# Tuning a nanobody against a Gerbera lipid-transfer protein

The starting design was a 116-residue nanobody (VHH) with no dependable modelled position on its target, the non-specific lipid-transfer protein from Gerbera hybrida. All the structures and binding effects described here came from a prediction model, and none from a lab experiment.

Target sequence: ISCGQVTSGLVPCFGYLAAGGPVPPACCNGVRGLNNAAKTTPDRQTACGCLKGILAANTRINLNNANSLPGKCGISIGYKITPNIDCSKIH

Starting nanobody: QLQLVESGGGLVQAGGSLRLSCTASGSLIAMGWFRQGPGKEREFVAVIKLLNGDTYYVDSVKGRFTISRDNAKNTLYLQMNSLKSEDTAVYYCAAIDESDYHAMYWGKGTRVTVSS

This is the structural model for those sequences.
Amino acid sequence: ISCGQVTSGLVPCFGYLAAGGPVPPACCNGVRGLNNAAKTTPDRQTACGCLKGILAANTRINLNNANSLPGKCGISIGYKITPNIDCSKIH
Amino acid sequence: QLQLVESGGGLVQAGGSLRLSCTASGSLIAMGWFRQGPGKEREFVAVIKLLNGDTYYVDSVKGRFTISRDNAKNTLYLQMNSLKSEDTAVYYCAAIDESDYHAMYWGKGTRVTVSS
Repeated sequence: ISCGQVTSGLVPCFGYLAAGGPVPPACCNGVRGLNNAAKTTPDRQTACGCLKGILAANTRINLNNANSLPGKCGISIGYKITPNIDCSKIH
Repeated sequence: QLQLVESGGGLVQAGGSLRLSCTASGSLIAMGWFRQGPGKEREFVAVIKLLNGDTYYVDSVKGRFTISRDNAKNTLYLQMNSLKSEDTAVYYCAAIDESDYHAMYWGKGTRVTVSS
């Protein structure tokens, strides 16, 4: 899994991430696809680092929306998305 | 620094067509279109993933809008057919640069007005 894949998969989500509102189906397809691709602990740690970088680079993303998004798509990732998350602790 | 320049917006009657263009610099991994209608938040319209060519559309534009890209010119297009008044919005080009793949870059927008 690569950060280019993670960011590209989440493009349909950026409206929701910034402003809330309805989550587009293409956004949930992207979230589900990334969740399915991150099968190993190293994959999940890599994806975590990518999400951390996305938060840092895109200051308009609302953290509450980012944390609510997996659940709205029926996915549990098992950690809170924050700018200071320690991705080495993700299992 | 990635720069995105949109063009092609304008006034068009319902049922008509417009083609939007977005010229970008750099090596890109994805490009897309978003729109912001009056009193609404910016919403996703379409995306093309440049590694594999996969495209995705919001349901309200499927069958009417086509996203495409000229790789040689780094130009993104949105062909908009069968336009409806609800398509009235400022349309924004967005892209993800390979060298800064965490950030989505945005253009200034081009206005599309669909009159009945």

Each round applied one or more swaps to the parent sequence, meaning the best design up to that point. Residues are numbered sequentially along each chain, without an antibody numbering scheme.

## Round 1: Ile29 to Leu, Tyr101 to Trp, Met104 to Trp

The first round changed binder Ile29 to Leu in CDR1, the first binding loop, along with Tyr101 to Trp and Met104 to Trp in CDR3. With the parent unplaced, none of the old residues had contacts worth trusting. Predicted binding was unchanged. The larger aromatic rings and rebranched side chain did not settle the complex, and the swaps were dropped.

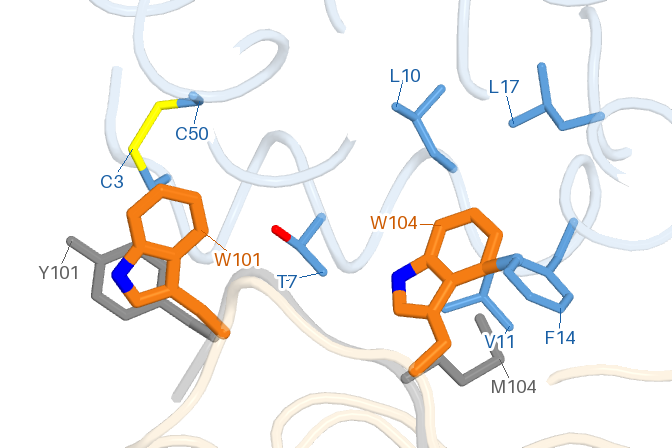
Tyr101 to Trp and Met104 to Trp, with old side chains in gray, new ones in orange, and target residues including Cys3, Thr7, Val11 and Phe14 in blue. Dashes in these pictures mark polar contacts in a single prediction; the discussion ignores those that don't recur across predictions.

## Round 2: Ile29 to Arg, Ala30 to His, His102 to Thr

Ile29 to Arg and Ala30 to His made the binder's CDR1 more polar, while His102 to Thr removed a ring from CDR3. None of the three had an established partner. The set was predicted to be neutral. The nanobody's placement remained uncertain, so the parent sequence stood.

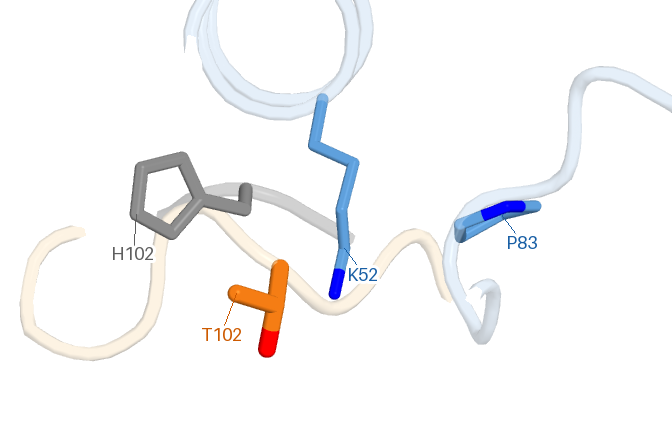
His102 to Thr near target Lys52 and Pro83, with the old binder overlaid on the new pose.

## Round 3: Met104 to Thr

Binder Met104 to Thr exchanged a long, flexible CDR3 side chain, with no assignable contacts, for a short polar one. By the model, the variant was no more likely to bind. Threonine produced no reliable interface and was not kept.

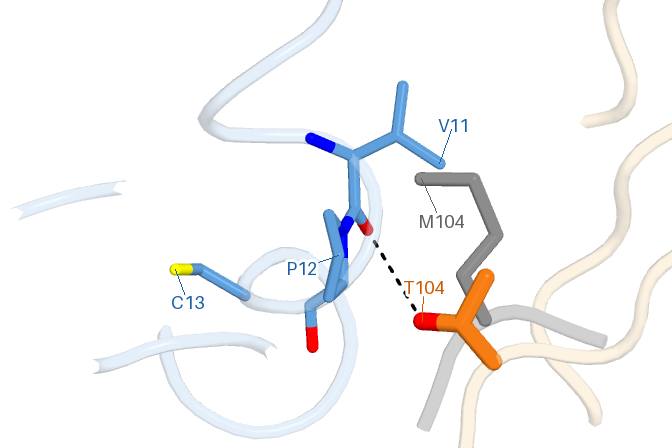
Met104 to Thr beside target Val11, Pro12 and Cys13, with the old binder superimposed on the new pose.

## Round 4: Ile96 to Asn

Near the start of the binder's CDR3, Ile96 to Asn put an amide in place of a hydrophobic group whose partners were unknown. Predicted binding stayed just as poor. There was still no trustworthy complex to interpret, and isoleucine remained.

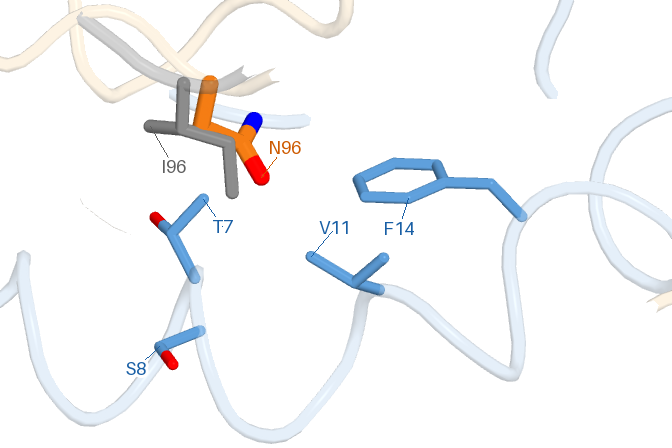
Ile96 to Asn with target Thr7, Ser8, Val11 and Phe14.

## Round 5: Ile96 to Gln, Ala103 to Leu, Met104 to Leu

This round combined Ile96 to Gln, Ala103 to Leu and Met104 to Leu, all at binder CDR3 positions without defined contacts. Together they were predicted to be neutral. An amide at one end of the loop and leucines at the other left the docking unresolved, and none was carried forward.

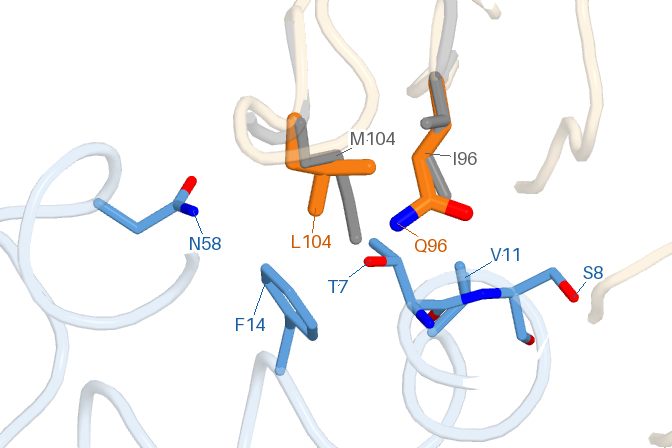
Ile96 to Gln and Met104 to Leu with target Thr7, Ser8, Val11, Phe14 and Asn58.

## Round 6: His102 to Tyr

Binder His102 to Tyr enlarged a CDR3 ring that had no known partner on the target. The result was neither a better nor a poorer predicted binder, and histidine stayed. Since the model could place neither design securely, the tie said little about how tyrosine would behave within a formed interface.

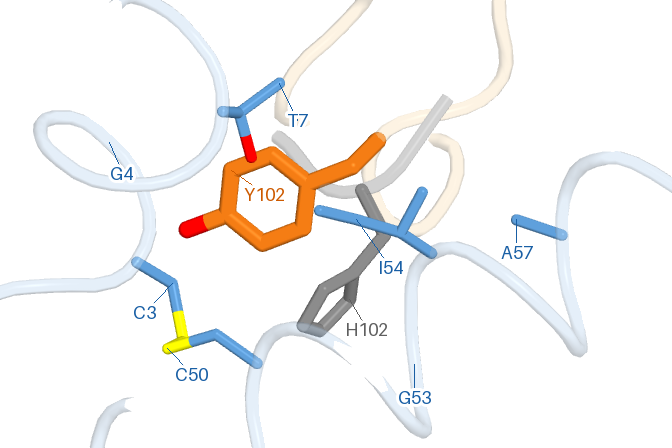
His102 to Tyr among target residues including Cys3, Cys50, Gly53 and Ile54.

## Round 7: Leu51 to Asn

In the binder's CDR2, Leu51 to Asn replaced a greasy side chain, again without reliable contacts, with a polar one of similar size. Predicted binding did not move. The nanobody still lacked a clear site, and the swap was discarded.

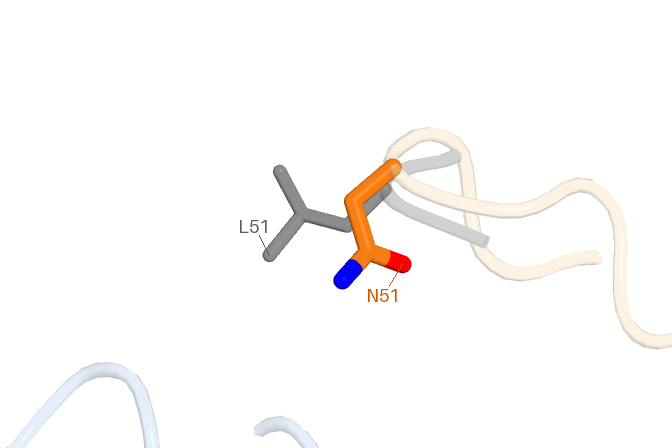
Leu51 to Asn, with the old binder overlaid on the new pose and no target residue near enough to draw.

## Round 8: His102 to Thr

Binder His102 to Thr, part of round 2, was now tried alone on the same unplaced parent. It was predicted to be neutral here too. The smaller side chain gave no convincing complex, leaving the starting design as the parent sequence.

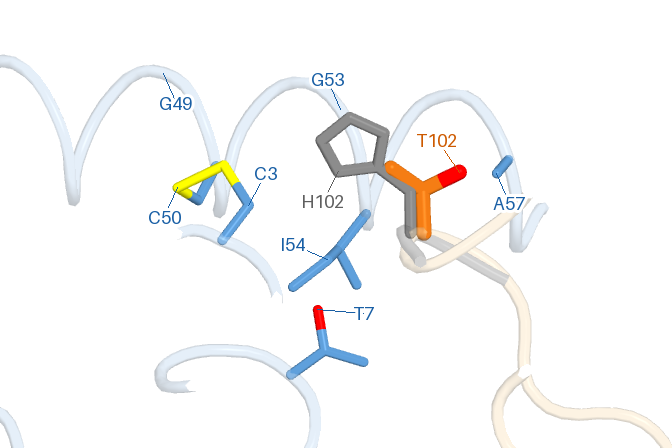
His102 to Thr with target residues including Cys3, Thr7, Gly53 and Ile54.

## Round 9: Lys49 to Tyr

Binder Lys49 to Tyr replaced a flexible, positively charged CDR2 side chain with a neutral aromatic one. The lysine had no contacts that could be assigned. This variant was a better predicted binder and became the parent sequence.

The nanobody now took up a definite position, with Tyr49 resting against target Ser8 and hydrogen bonding to its backbone. Ser8 lies in an uncharged helical stretch, so a plausible reading is that tyrosine supplied a polar contact without the cost of pulling a charged group out of water.

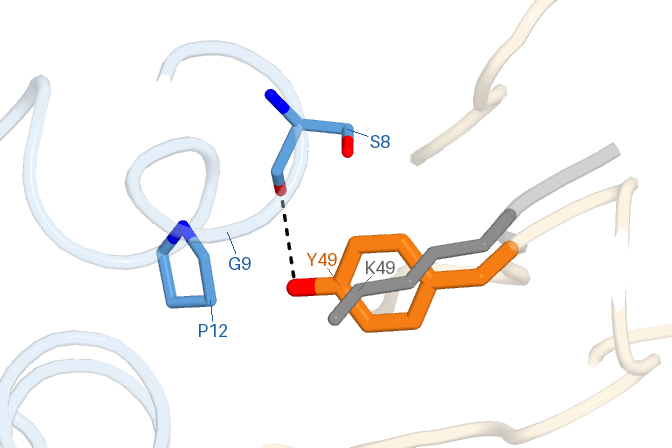
Lys49 to Tyr beside target Ser8, Gly9 and Pro12.

## Round 10: Tyr49 to Asp

Binder Tyr49 to Asp put a short acid where the ring had touched and hydrogen bonded to target Ser8. Predicted binding was reduced, and tyrosine was retained. The model lost its hold on the pose, perhaps because aspartate has less reach, normally cannot donate a side-chain hydrogen bond, and brought charge back to this spot.

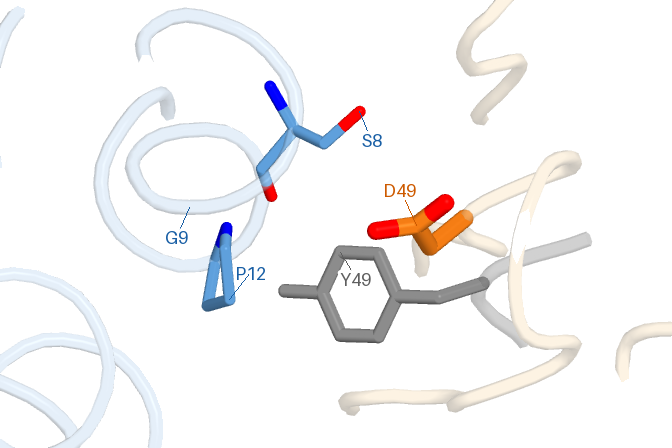
Tyr49 to Asp beside target Ser8, Gly9 and Pro12.

## Round 11: Ala30 to Tyr

Binder Ala30 to Tyr added bulk in CDR1, where the alanine only grazed target Val11. The swap was predicted to be deleterious and was dropped. No dependable pose survived. Light contact need not mean spare room, and the ring may have been too large to fit against the helix.

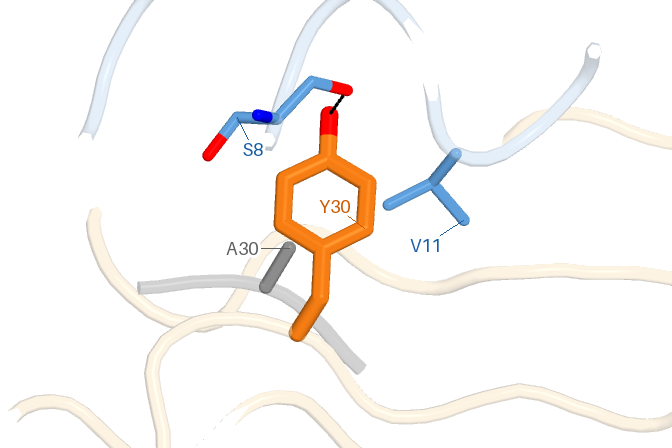
Ala30 to Tyr with target Ser8 and Val11.

## Round 12: His102 to Tyr

Binder His102 to Tyr returned, now on a parent carrying Tyr49. Here the histidine lay against target Gly53 and Ile54, and its backbone hydrogen bonded to target Asn58. Predicted binding was improved, and the swap was kept.

Tyr102 preserved those contacts and also reached target Cys3 and Cys50, while binder Ile29 came against target Gly4. The larger ring probably covered this mostly nonpolar patch between helices more fully. The same swap had been neutral in round 6, which suggests that its benefit showed only once Tyr49 had established the pose.

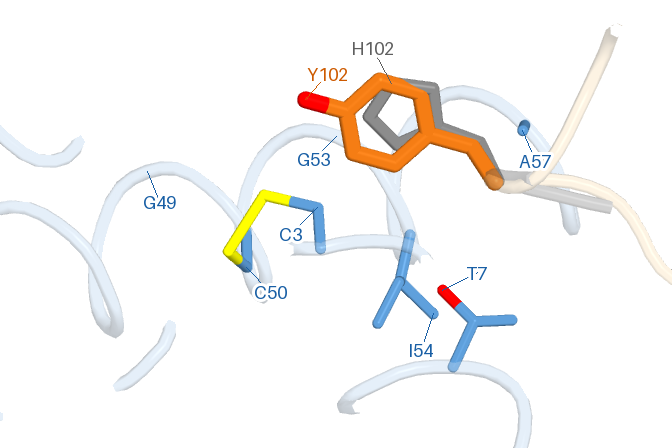
His102 to Tyr with target residues including Cys3, Cys50, Gly53 and Ile54.

## Round 13: Ala103 to Pro

Binder Ala103 to Pro constrained the CDR3 backbone at a residue that just brushed target Ala57 and Asn58. By the model, the variant was far less likely to bind, so alanine stayed. The complex became too uncertain to read. Proline restricts backbone angles and removes an amide hydrogen, which this version of the loop may not have accommodated.

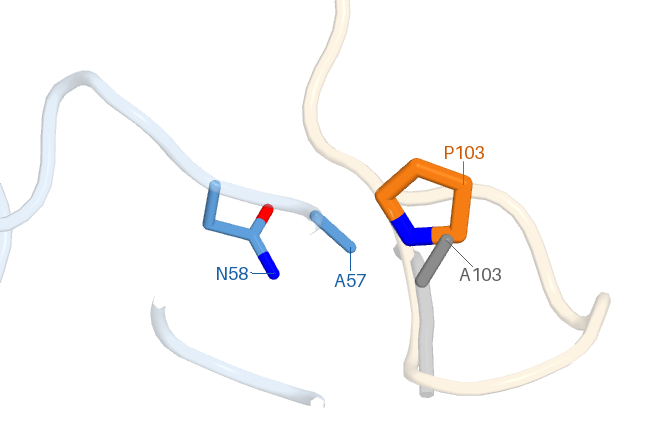
Ala103 to Pro next to target Ala57 and Asn58.

## Round 14: Tyr101 to Pro

Binder Tyr101 to Pro removed a CDR3 ring that leaned on target Cys3 and Gly4, at a position whose backbone hydrogen bonded to target Thr7. The swap was predicted to boost binding and joined the parent sequence.

Pro101 kept the bond to Thr7 but lost the ring's packing, so the contacts alone did not explain the gain. One possibility is that proline held the loop in a shape suited to that bond.

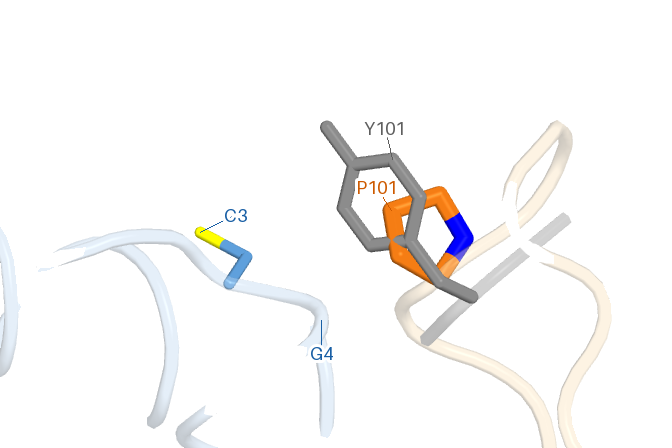
Tyr101 to Pro with target Cys3 and Gly4.

## Round 15: Tyr49 to Gln

Binder Tyr49 to Gln substituted a neutral amide for the ring that sat on target Ser8 and bonded to its backbone. Predicted binding was essentially unchanged, and the parent kept tyrosine.

Gln49 reproduced both interactions, although binder Phe44 lost contact with target Pro24. An aromatic ring therefore seemed dispensable. What tyrosine and glutamine share, unlike lysine and aspartate, is an uncharged hydrogen-bonding group on a fairly long side chain.

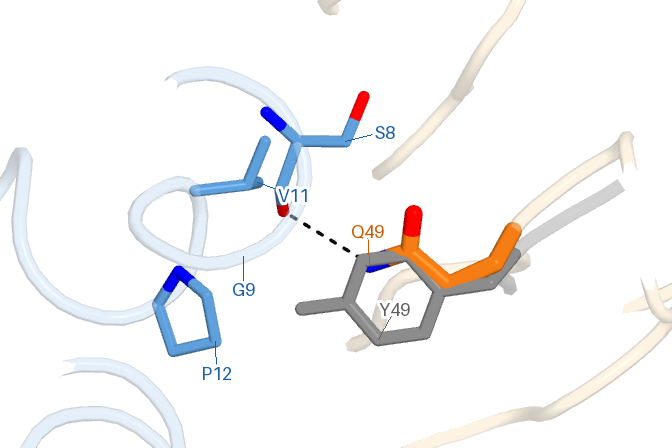
Tyr49 to Gln with target Ser8, Gly9, Val11 and Pro12.

## Round 16: Ile96 to Val, Asp97 to Ser, Ala103 to Pro

The binder's CDR3 received Ile96 to Val, Asp97 to Ser and Ala103 to Pro together. Ile96 had rested on target Thr7, Ser8 and Val11, Asp97 had no consistent partner, and Ala103 skimmed target Ala57 and Asn58. The result was a far better predicted binder, and all three swaps were carried forward.

Val96 touched only Thr7, Ser97 still had no lasting contact, and Pro103 settled onto Ala57. Binder Pro101 also gained packing against target Gly4. A trimmer, stiffer loop with one less charge may have seated more easily, but no single swap could take the credit. Pro103 had been strongly deleterious in the round 13 prediction, so its effect apparently depended on Pro101, the accompanying swaps, or both.

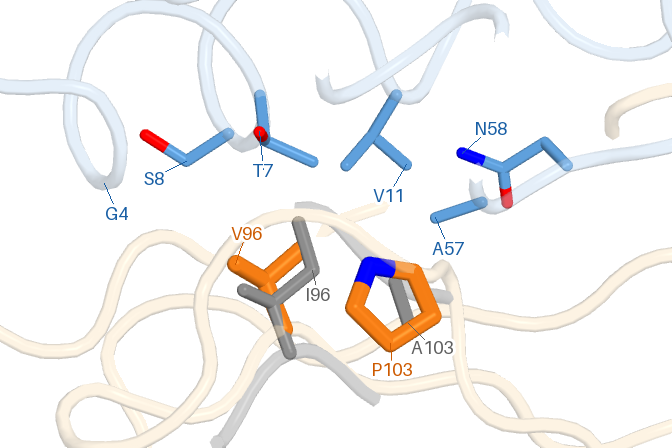
Ile96 to Val and Ala103 to Pro with target Gly4, Thr7, Ser8, Val11, Ala57 and Asn58.

## Round 17: Asp100 to Asn

Binder Asp100 to Asn removed a charge from CDR3 while nearly preserving side-chain shape. The aspartate had no persistent contact with the target. The swap was predicted to diminish binding sharply and was rejected.

The model could no longer place the nanobody reliably, a result that direct contacts did not explain. Asp100 may have supported the loop's own shape or contributed a longer-range electrostatic attraction.

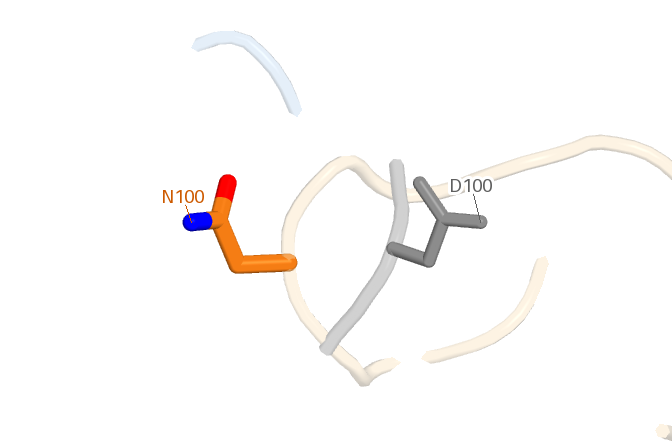
Asp100 to Asn, with no target residue close enough to be shown.

## What this target wants from a binder

The best design came from round 16 and was a far better predicted binder than the start. It carried Lys49 to Tyr, Ile96 to Val, Asp97 to Ser, Tyr101 to Pro, His102 to Tyr and Ala103 to Pro.

Final nanobody: QLQLVESGGGLVQAGGSLRLSCTASGSLIAMGWFRQGPGKEREFVAVIYLLNGDTYYVDSVKGRFTISRDNAKNTLYLQMNSLKSEDTAVYYCAAVSESDPYPMYWGKGTRVTVSS

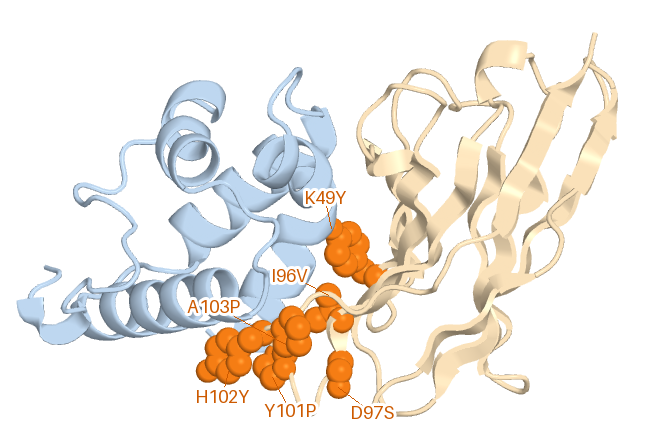
The whole final complex, with the target in pale blue, the binder in pale orange, and side chains that differ from the start as orange spheres.

The confidently modelled interface relied on close packing and hydrogen bonds involving backbone atoms. Along the target's N-terminal helical stretch, binder Ile29 met Gly4 and Ser8, Ala30 and Tyr49 met Ser8, and Val96 met Thr7. Binder Pro101 lay against target Cys3 and Gly4 and bonded to Thr7. Binder Tyr102 bridged target Cys3, Gly53 and Ile54, though its earlier Cys50 contact was no longer evident. Binder Pro103 covered target Ala57, Met104 covered Val11 and Phe14, and the backbones of Tyr102 and Met104 both bonded to target Asn58.

The nanobody framework contributed as well. Its Phe34 and Val47 gathered on target Val11, with Phe34 also reaching Phe14, and its Phe44 rested on target Pro12 and Pro24. Binder Glu41 and Tyr56 touched target Ala19 and Ala26, respectively. Binder Arg42 sat near target Arg60, a possible repulsion that no round tested.

Overall, the predictions favored an uncharged hydrogen-bonding side chain such as tyrosine or glutamine at binder position 49, proline at 101 and tyrosine at 102. On that background they strongly favored Val96, Ser97 and Pro103 as a set, with Ala30 left small and Asp100 left acidic. They disfavored lysine or aspartate at 49, a bulky ring at 30, proline at 103 without the other loop changes, and even the conservative replacement of Asp100 with asparagine.